Client: My target is a YegP family protein from a Flavobacteriales bacterium: MSTFELFRDTNNDLCFQLKTASGKVLLTSEGFESKAEAEEAIERAVSLAPEARSYERSRSEEGHGFTLQSYDGEIVATGELFATTGERDKAIEAVKDNAEEAEVVGYDR

The starting nanobody is: QVQLQESGGGLVQPGGSLRLSCAASGTDLRRHTTGWYRQAPGKERELVASIALRDLIKYAESVEGRFTISRDNVKNTLYLQMNSLKPEDTAMYYCRDNYTESWGQGTQVTVSS

Co-folded model of the target and the binder:
Amino acid sequence: MSTFELFRDTNNDLCFQLKTASGKVLLTSEGFESKAEAEEAIERAVSLAPEARSYERSRSEEGHGFTLQSYDGEIVATGELFATTGERDKAIEAVKDNAEEAEVVGYDR
Amino acid sequence: QVQLQESGGGLVQPGGSLRLSCAASGTDLRRHTTGWYRQAPGKERELVASIALRDLIKYAESVEGRFTISRDNVKNTLYLQMNSLKPEDTAMYYCRDNYTESWGQGTQVTVSS
């Protein structure tokens, strides 16, 4: 079962990651101040994931990446980086395939 | 072809320190979430520490404050500095890139008086 995992980073910010059933990280969010904000962002990620227009592709010195963005351009979560656009696009398809049925897990803090 | 090679394990007394290394080839460790995992006898493999994009770092509760994950981007090497080691830290330790599908042989850490 794929999951949205909630966790606190070393700066005590609450974050989520979308993971496949095997534990592969597909998306990592920015930090949130509360669980309610993080859960709201997860709901937005679920609604945006099937829409091709929600993905903003990018290139940097480290590789090809993408973000999942709301219609107004706010970044909801960020994908990983890849050596090729083909690999990056496969990662986008994995987000689409995994987000809808993902279970929210993690600590209630 | 991604290859990750763990090293630095050994036998150490409680309270001691070890530094694990993970040399990577075939991948750039900055691109993916990477981390250290461990498996003690009779237990499931668990996350010890990870670095995600933009250096977002996560530790297992049991090691926070004692272990430090870091990455040397020039050497493409992941490290785990383990201080104040306890017998409960005894396990086989593995590094993993997010997109590596198989587990290597790992490096054994044994904490015993």

How does it sit, numbering each chain sequentially rather than by an antibody scheme?

Consultant: The structures and binding changes are all computed rather than measured, reflecting how a structure prediction model rates each variant's interface. The binder's CDR1 lies against target loop residues E62, E80 and L81. CDR2 reaches across to the target's F7, T10 and E30, while CDR3 covers its K24, V25 and F82 and joins CDR1 around target E80.

Client: What does R54Q do?

Consultant: Binder R54, in CDR2, forms a salt bridge with target E30. Predicted binding is about the same with glutamine, so the starting design remains the current lead. The new side chain only grazes target E30 and T78, suggesting that the bridge adds little.

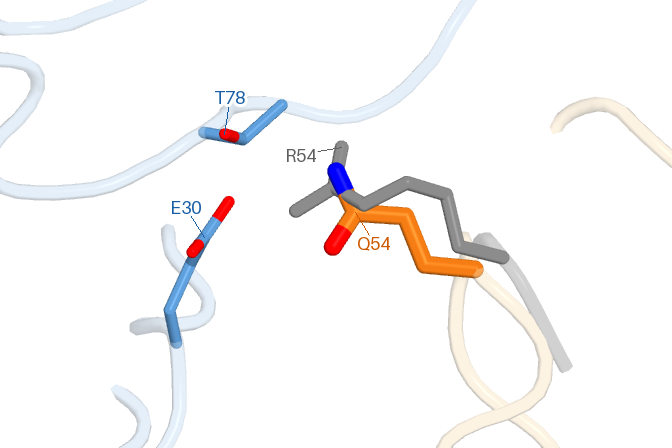
R54Q beside target E30 and T78, with the old side chain gray, the new one orange and target residues blue. Here and below, any dashes link polar atoms that lie close in one sampled model; the text follows the consensus of the predictions, so the two can differ.

Client: And R31N, in CDR1?

Consultant: Binder R31 hydrogen-bonds to the backbone of target E62, lies against E62, L81 and A83, and pairs backbone to backbone with L81. The variant is a poorer predicted binder. It has no reliable placement on the target; asparagine may be unable to reproduce arginine's reach toward E62.

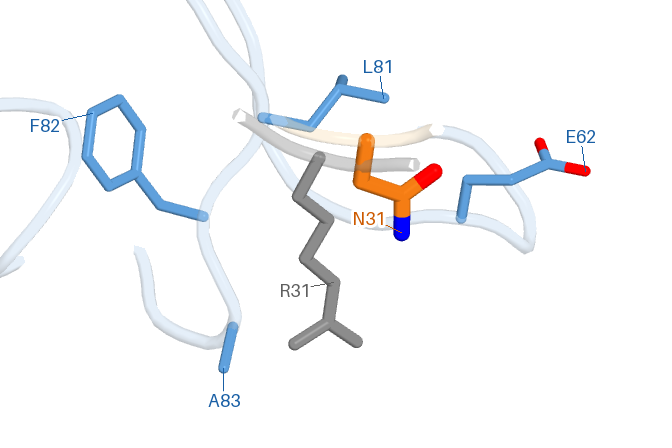
R31N with target E62, L81, F82 and A83.

Client: What about N98I?

Consultant: In CDR3, N98 rests against target K24 and V25, hydrogen-bonding to E80 and the V25 backbone. Isoleucine brings a large predicted loss. The binding arrangement becomes uncertain, plausibly because a branched, nonpolar side chain offers target E80 no hydrogen bond.

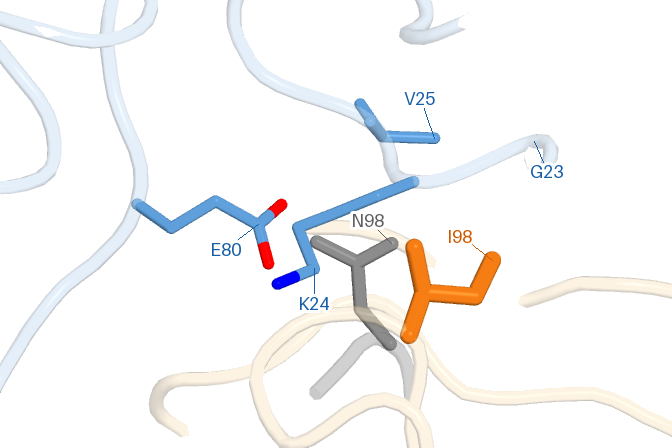
N98I overlaid on the current lead's pose, near target K24, V25 and E80.

Client: How does T33N fare?

Consultant: T33, in CDR1, touches target V25 and hydrogen-bonds to E80 through both its side chain and its backbone. Predicted binding is much weaker. No dependable contacts emerge, but the longer amide probably cannot put a donor where threonine holds its hydroxyl.

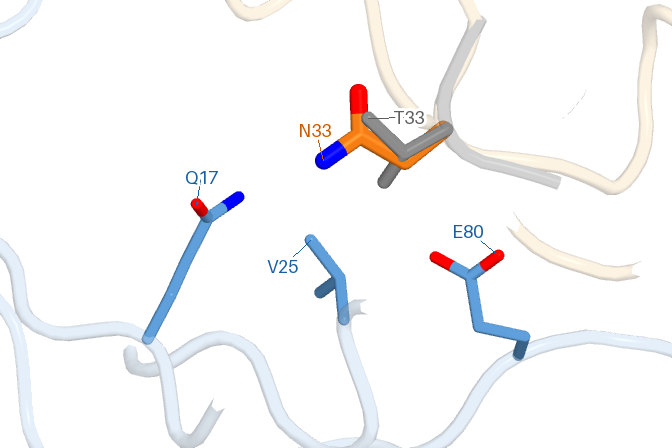
T33N superimposed on the current lead's pose, with target Q17, V25 and E80.

Client: What happens with N98R?

Consultant: This replaces the binder amide that bonds to target V25 and E80. The result is a predicted loss, and the pose is unresolved. Arginine could in principle pair with E80, but its length and its positive charge near target K24 may outweigh that.

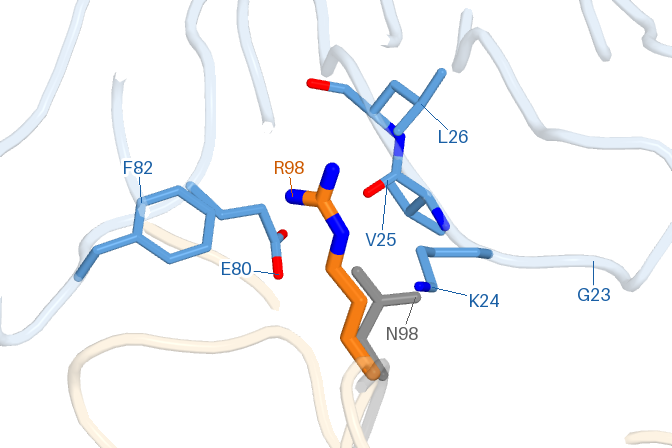
N98R placed on the current lead's pose, among target K24, V25, E80 and F82.

Client: And N98Y?

Consultant: The same asparagine, tucked against target K24, V25 and E80, becomes an aromatic residue. This is a far poorer predicted binder, with no convincing placement. The ring is probably too bulky for the space between those target loops.

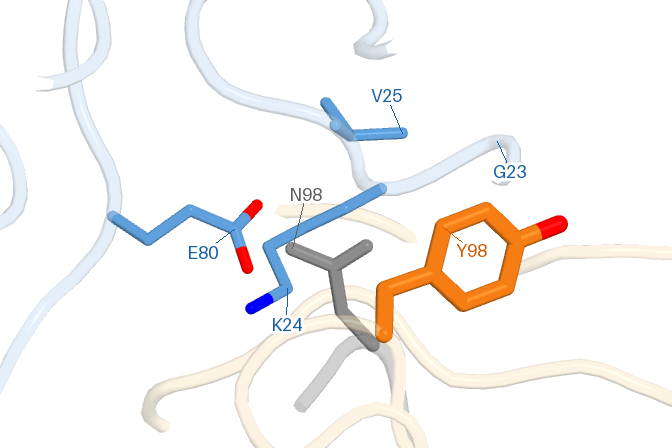
N98Y overlaid on the current lead's pose, beside target K24, V25 and E80.

Client: What does T33V give?

Consultant: Valine keeps the shape of binder T33 but puts a methyl in place of the hydroxyl that bonds to target E80. The predicted loss is large, and no trustworthy pose remains. Since size hardly changes, the hydroxyl looks important.

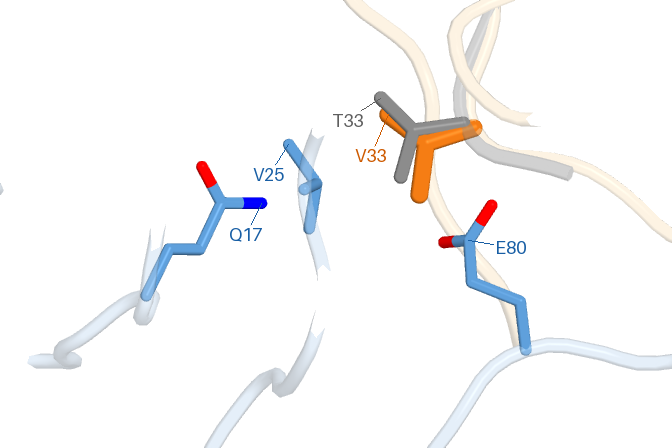
T33V set on the current lead's pose, near target Q17, V25 and E80.

Client: How about K58N?

Consultant: K58, in CDR2, forms a salt bridge with target E5 and leans on F7, while sitting near the like-charged target K19. Predicted binding is stronger, and this variant becomes the current lead. N58 keeps the F7 contact, although the salt bridge goes, as does a backbone hydrogen bond between binder I57 and target T10. Relief of the repulsion from K19 may more than repay those losses.

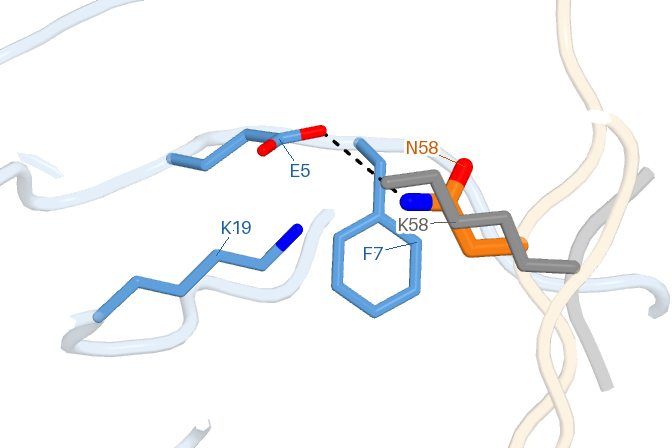
K58N with target E5, F7 and K19.

Client: With N58 in place, what does R31Q do?

Consultant: Binder R31 still bonds to the backbones of target E62 and L81 and rests on L81 and A83. Glutamine makes predicted binding much weaker. Its contacts are uncertain, but a shorter, neutral side chain presumably cannot stand in for arginine's guanidinium group.

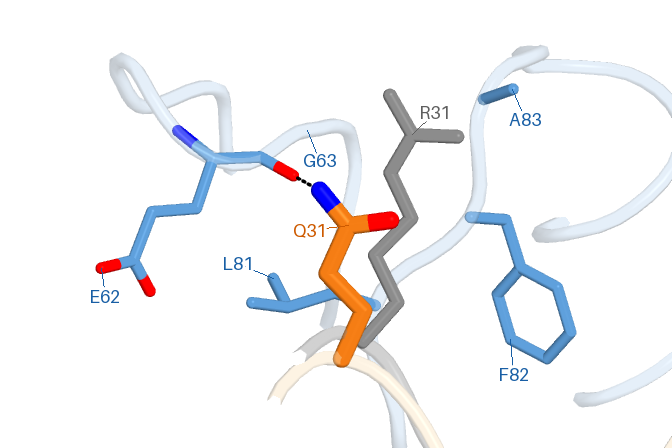
R31Q among target E62, G63, L81 and A83.

Client: And T33A?

Consultant: This trims away the binder hydroxyl that bonds to target E80, along with some bulk beside V25. A large predicted loss follows. The variant has no settled pose, which suggests that a backbone able to bond with E80 is not enough here.

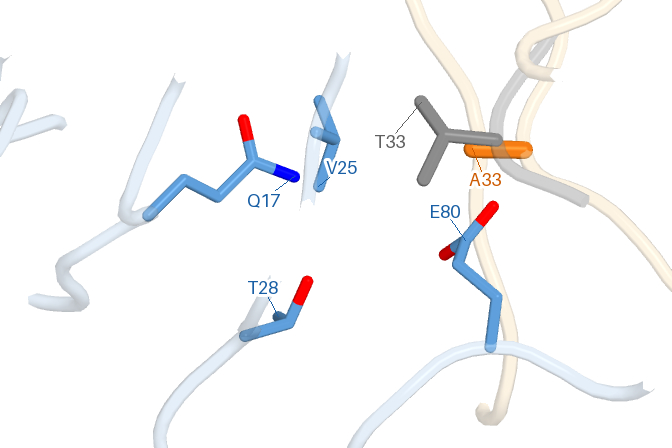
T33A laid over the current lead's pose, with target Q17, V25, T28 and E80.

Client: What about R31K?

Consultant: Lysine keeps the positive charge of the binder arginine that spans target E62, L81 and A83. It makes a much poorer predicted binder, without a reliable pose. Charge alone seems insufficient; the site may need arginine's flat, hydrogen-bonding tip.

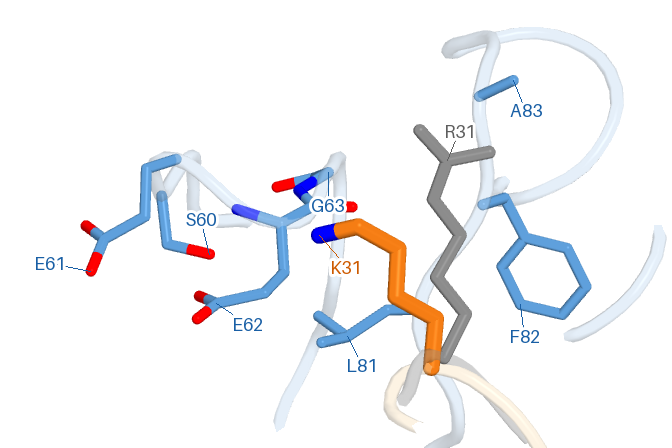
R31K overlaid on the current lead's pose, near target E61, E62, L81 and A83.

Client: How does A52V turn out?

Consultant: A52, in CDR2, only brushes target Q17 and T28. Predicted binding is far weaker with valine. The new contacts cannot be assigned, but alanine's light touch may conceal a tight space against the target's strands.

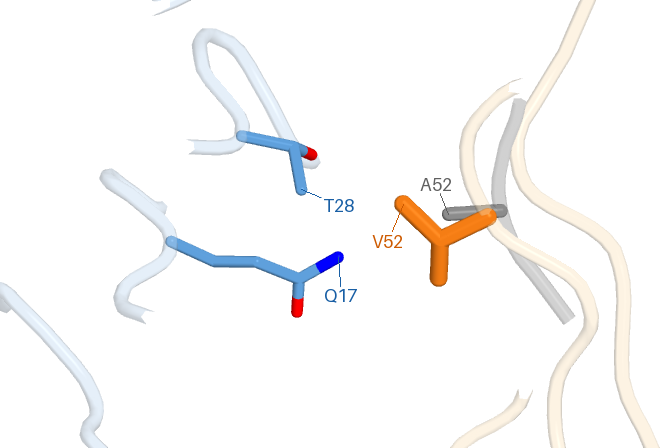
A52V beside target Q17 and T28.

Client: What does T33S do?

Consultant: Serine retains a hydroxyl, the group that binder T33 offers target E80, but lacks threonine's methyl. There is a large predicted loss, and the placement is unclear. The methyl may help fill the space by target V25 or orient the hydroxyl. Taken with T33V, this suggests both groups are needed.

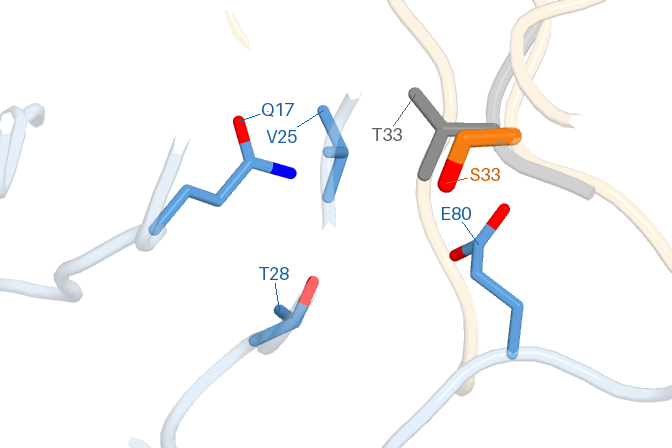
T33S superimposed on the current lead's pose, with target Q17, V25, T28 and E80.

Client: And A52Q?

Consultant: This puts a longer, polar side chain where binder A52 skims target Q17 and T28. The variant is a far poorer predicted binder and finds no clear pose. With polar and nonpolar replacements faring alike, crowding is the likeliest cause.

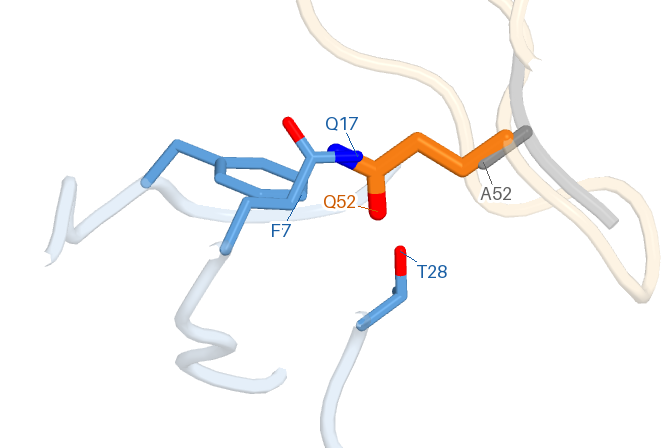
A52Q placed on the current lead's pose, near target F7, Q17 and T28.

Client: What happens with N98S?

Consultant: Binder N98 lies against target K24 and V25, bonding to E80 and the V25 backbone. Serine gives a large predicted gain, so the current lead now carries K58N and N98S. S98 keeps the K24 and V25 contacts and the E80 bond but gives up the bond to V25, while binder T33 gains a hydrogen bond to target Q17. A smaller donor may let the loops seat better, which would also fit the losses with isoleucine, arginine and tyrosine.

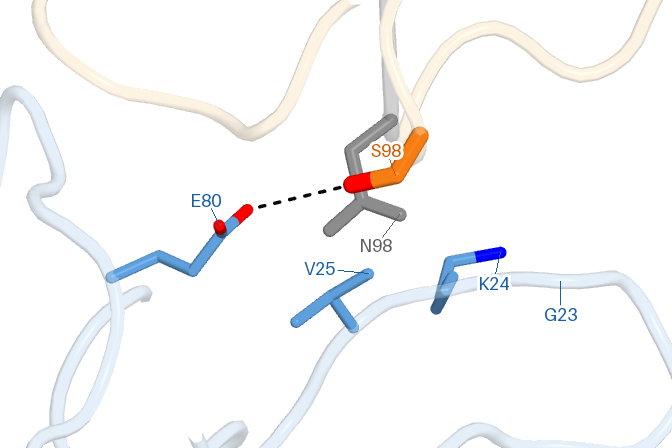
N98S with target G23, K24, V25 and E80.

Client: What about Y99R, next door?

Consultant: In the current lead, binder Y99 nestles against target K24, E80 and F82 and hydrogen-bonds to the V25 backbone. Predicted binding becomes much weaker, with no dependable arrangement. Arginine probably cannot replace the ring's broad contact, and it brings positive charge close to K24.

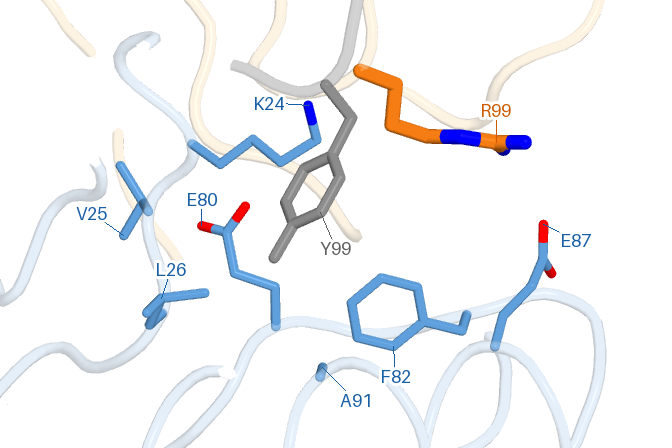
Y99R overlaid on the current lead's pose, among target K24, V25, E80 and F82.

Client: How does T33R fare?

Consultant: Binder T33 now bonds to target Q17 as well as E80, and still touches V25. The mutation causes a large predicted loss and leaves the pose in doubt. Arginine is likely too big for a site fitted so closely to threonine, whatever its attraction to E80.

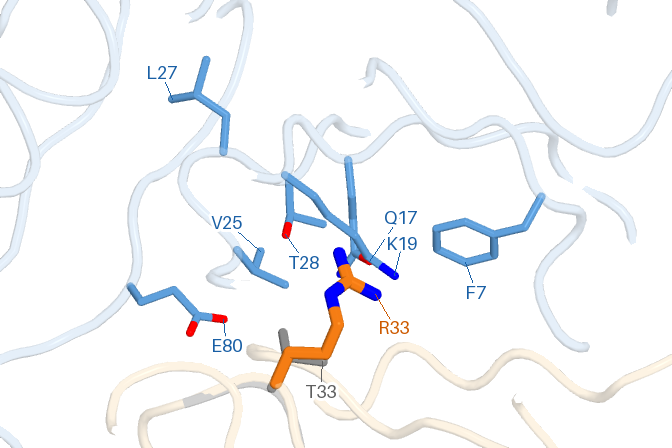
T33R set on the current lead's pose, near target Q17, K19, V25 and E80.

Client: And R54P?

Consultant: Proline removes the binder's salt bridge to target E30 and constrains the CDR2 backbone. Predicted binding is essentially unchanged, so the current lead keeps R54. P54 makes no consistent target contact, while binder H32 picks up a hydrogen bond to target E80 and contact with F82. Those may compensate, though R54Q also suggests the bridge is dispensable.

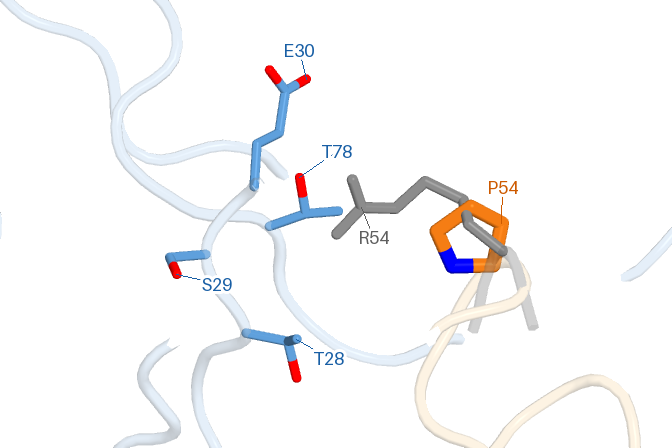
R54P beside target T28, S29, E30 and T78.

Client: What does L56I do?

Consultant: L56, in CDR2, touches target C15 in the current lead. The variant is a better predicted binder and takes over as the current lead. I56 rests against target F7 instead; branching closer to the backbone may suit that aromatic surface, although the contact swap alone does not establish why.

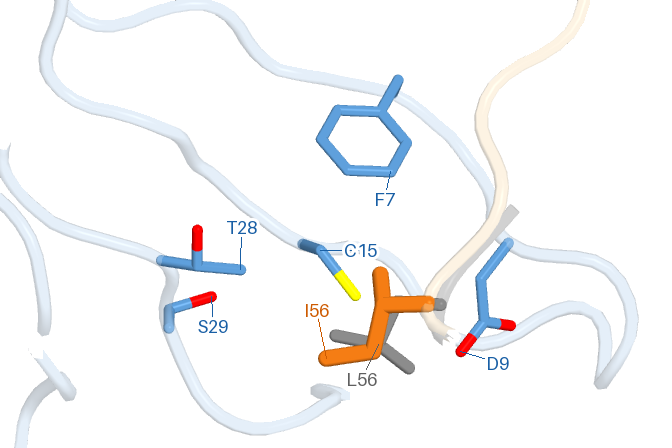
L56I with target F7, D9 and C15.

Client: Which design comes out best overall?

Consultant: The one combining L56I, K58N and N98S. It has a confidently modelled interface and much stronger predicted binding than the start. Its sequence is: QVQLQESGGGLVQPGGSLRLSCAASGTDLRRHTTGWYRQAPGKERELVASIALRDIINYAESVEGRFTISRDNVKNTLYLQMNSLKPEDTAMYYCRDSYTESWGQGTQVTVSS

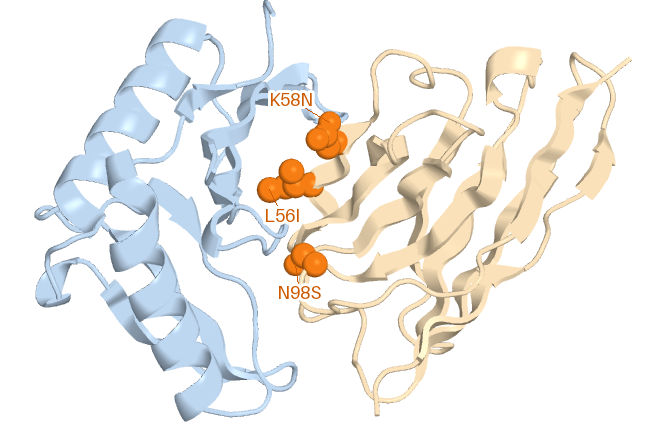
The whole final complex, with the target pale blue, the binder pale orange and the side chains changed by L56I, K58N and N98S as orange spheres.

Client: So what does this target want from a binder?

Consultant: The predictions favor a closely fitted core around target V25, E80 and L81. On the binder, that means arginine at 31 to reach the target's E62 backbone, threonine at 33 for both hydroxyl and methyl, a small hydrogen-bond donor such as serine at 98, and tyrosine at 99 against target K24 and F82. Along the target's strands, they favor alanine at binder position 52, with isoleucine at 56 and neutral asparagine at 58 beside target F7. Binder position 54 tolerates losing its salt bridge.

They argue against added bulk at binder positions 52 and 98, lysine at 58 near target K19, and arginine in place of the ring at 99. Even conservative swaps at binder positions 31 and 33 bring large predicted losses, so those side chains are best kept as they are.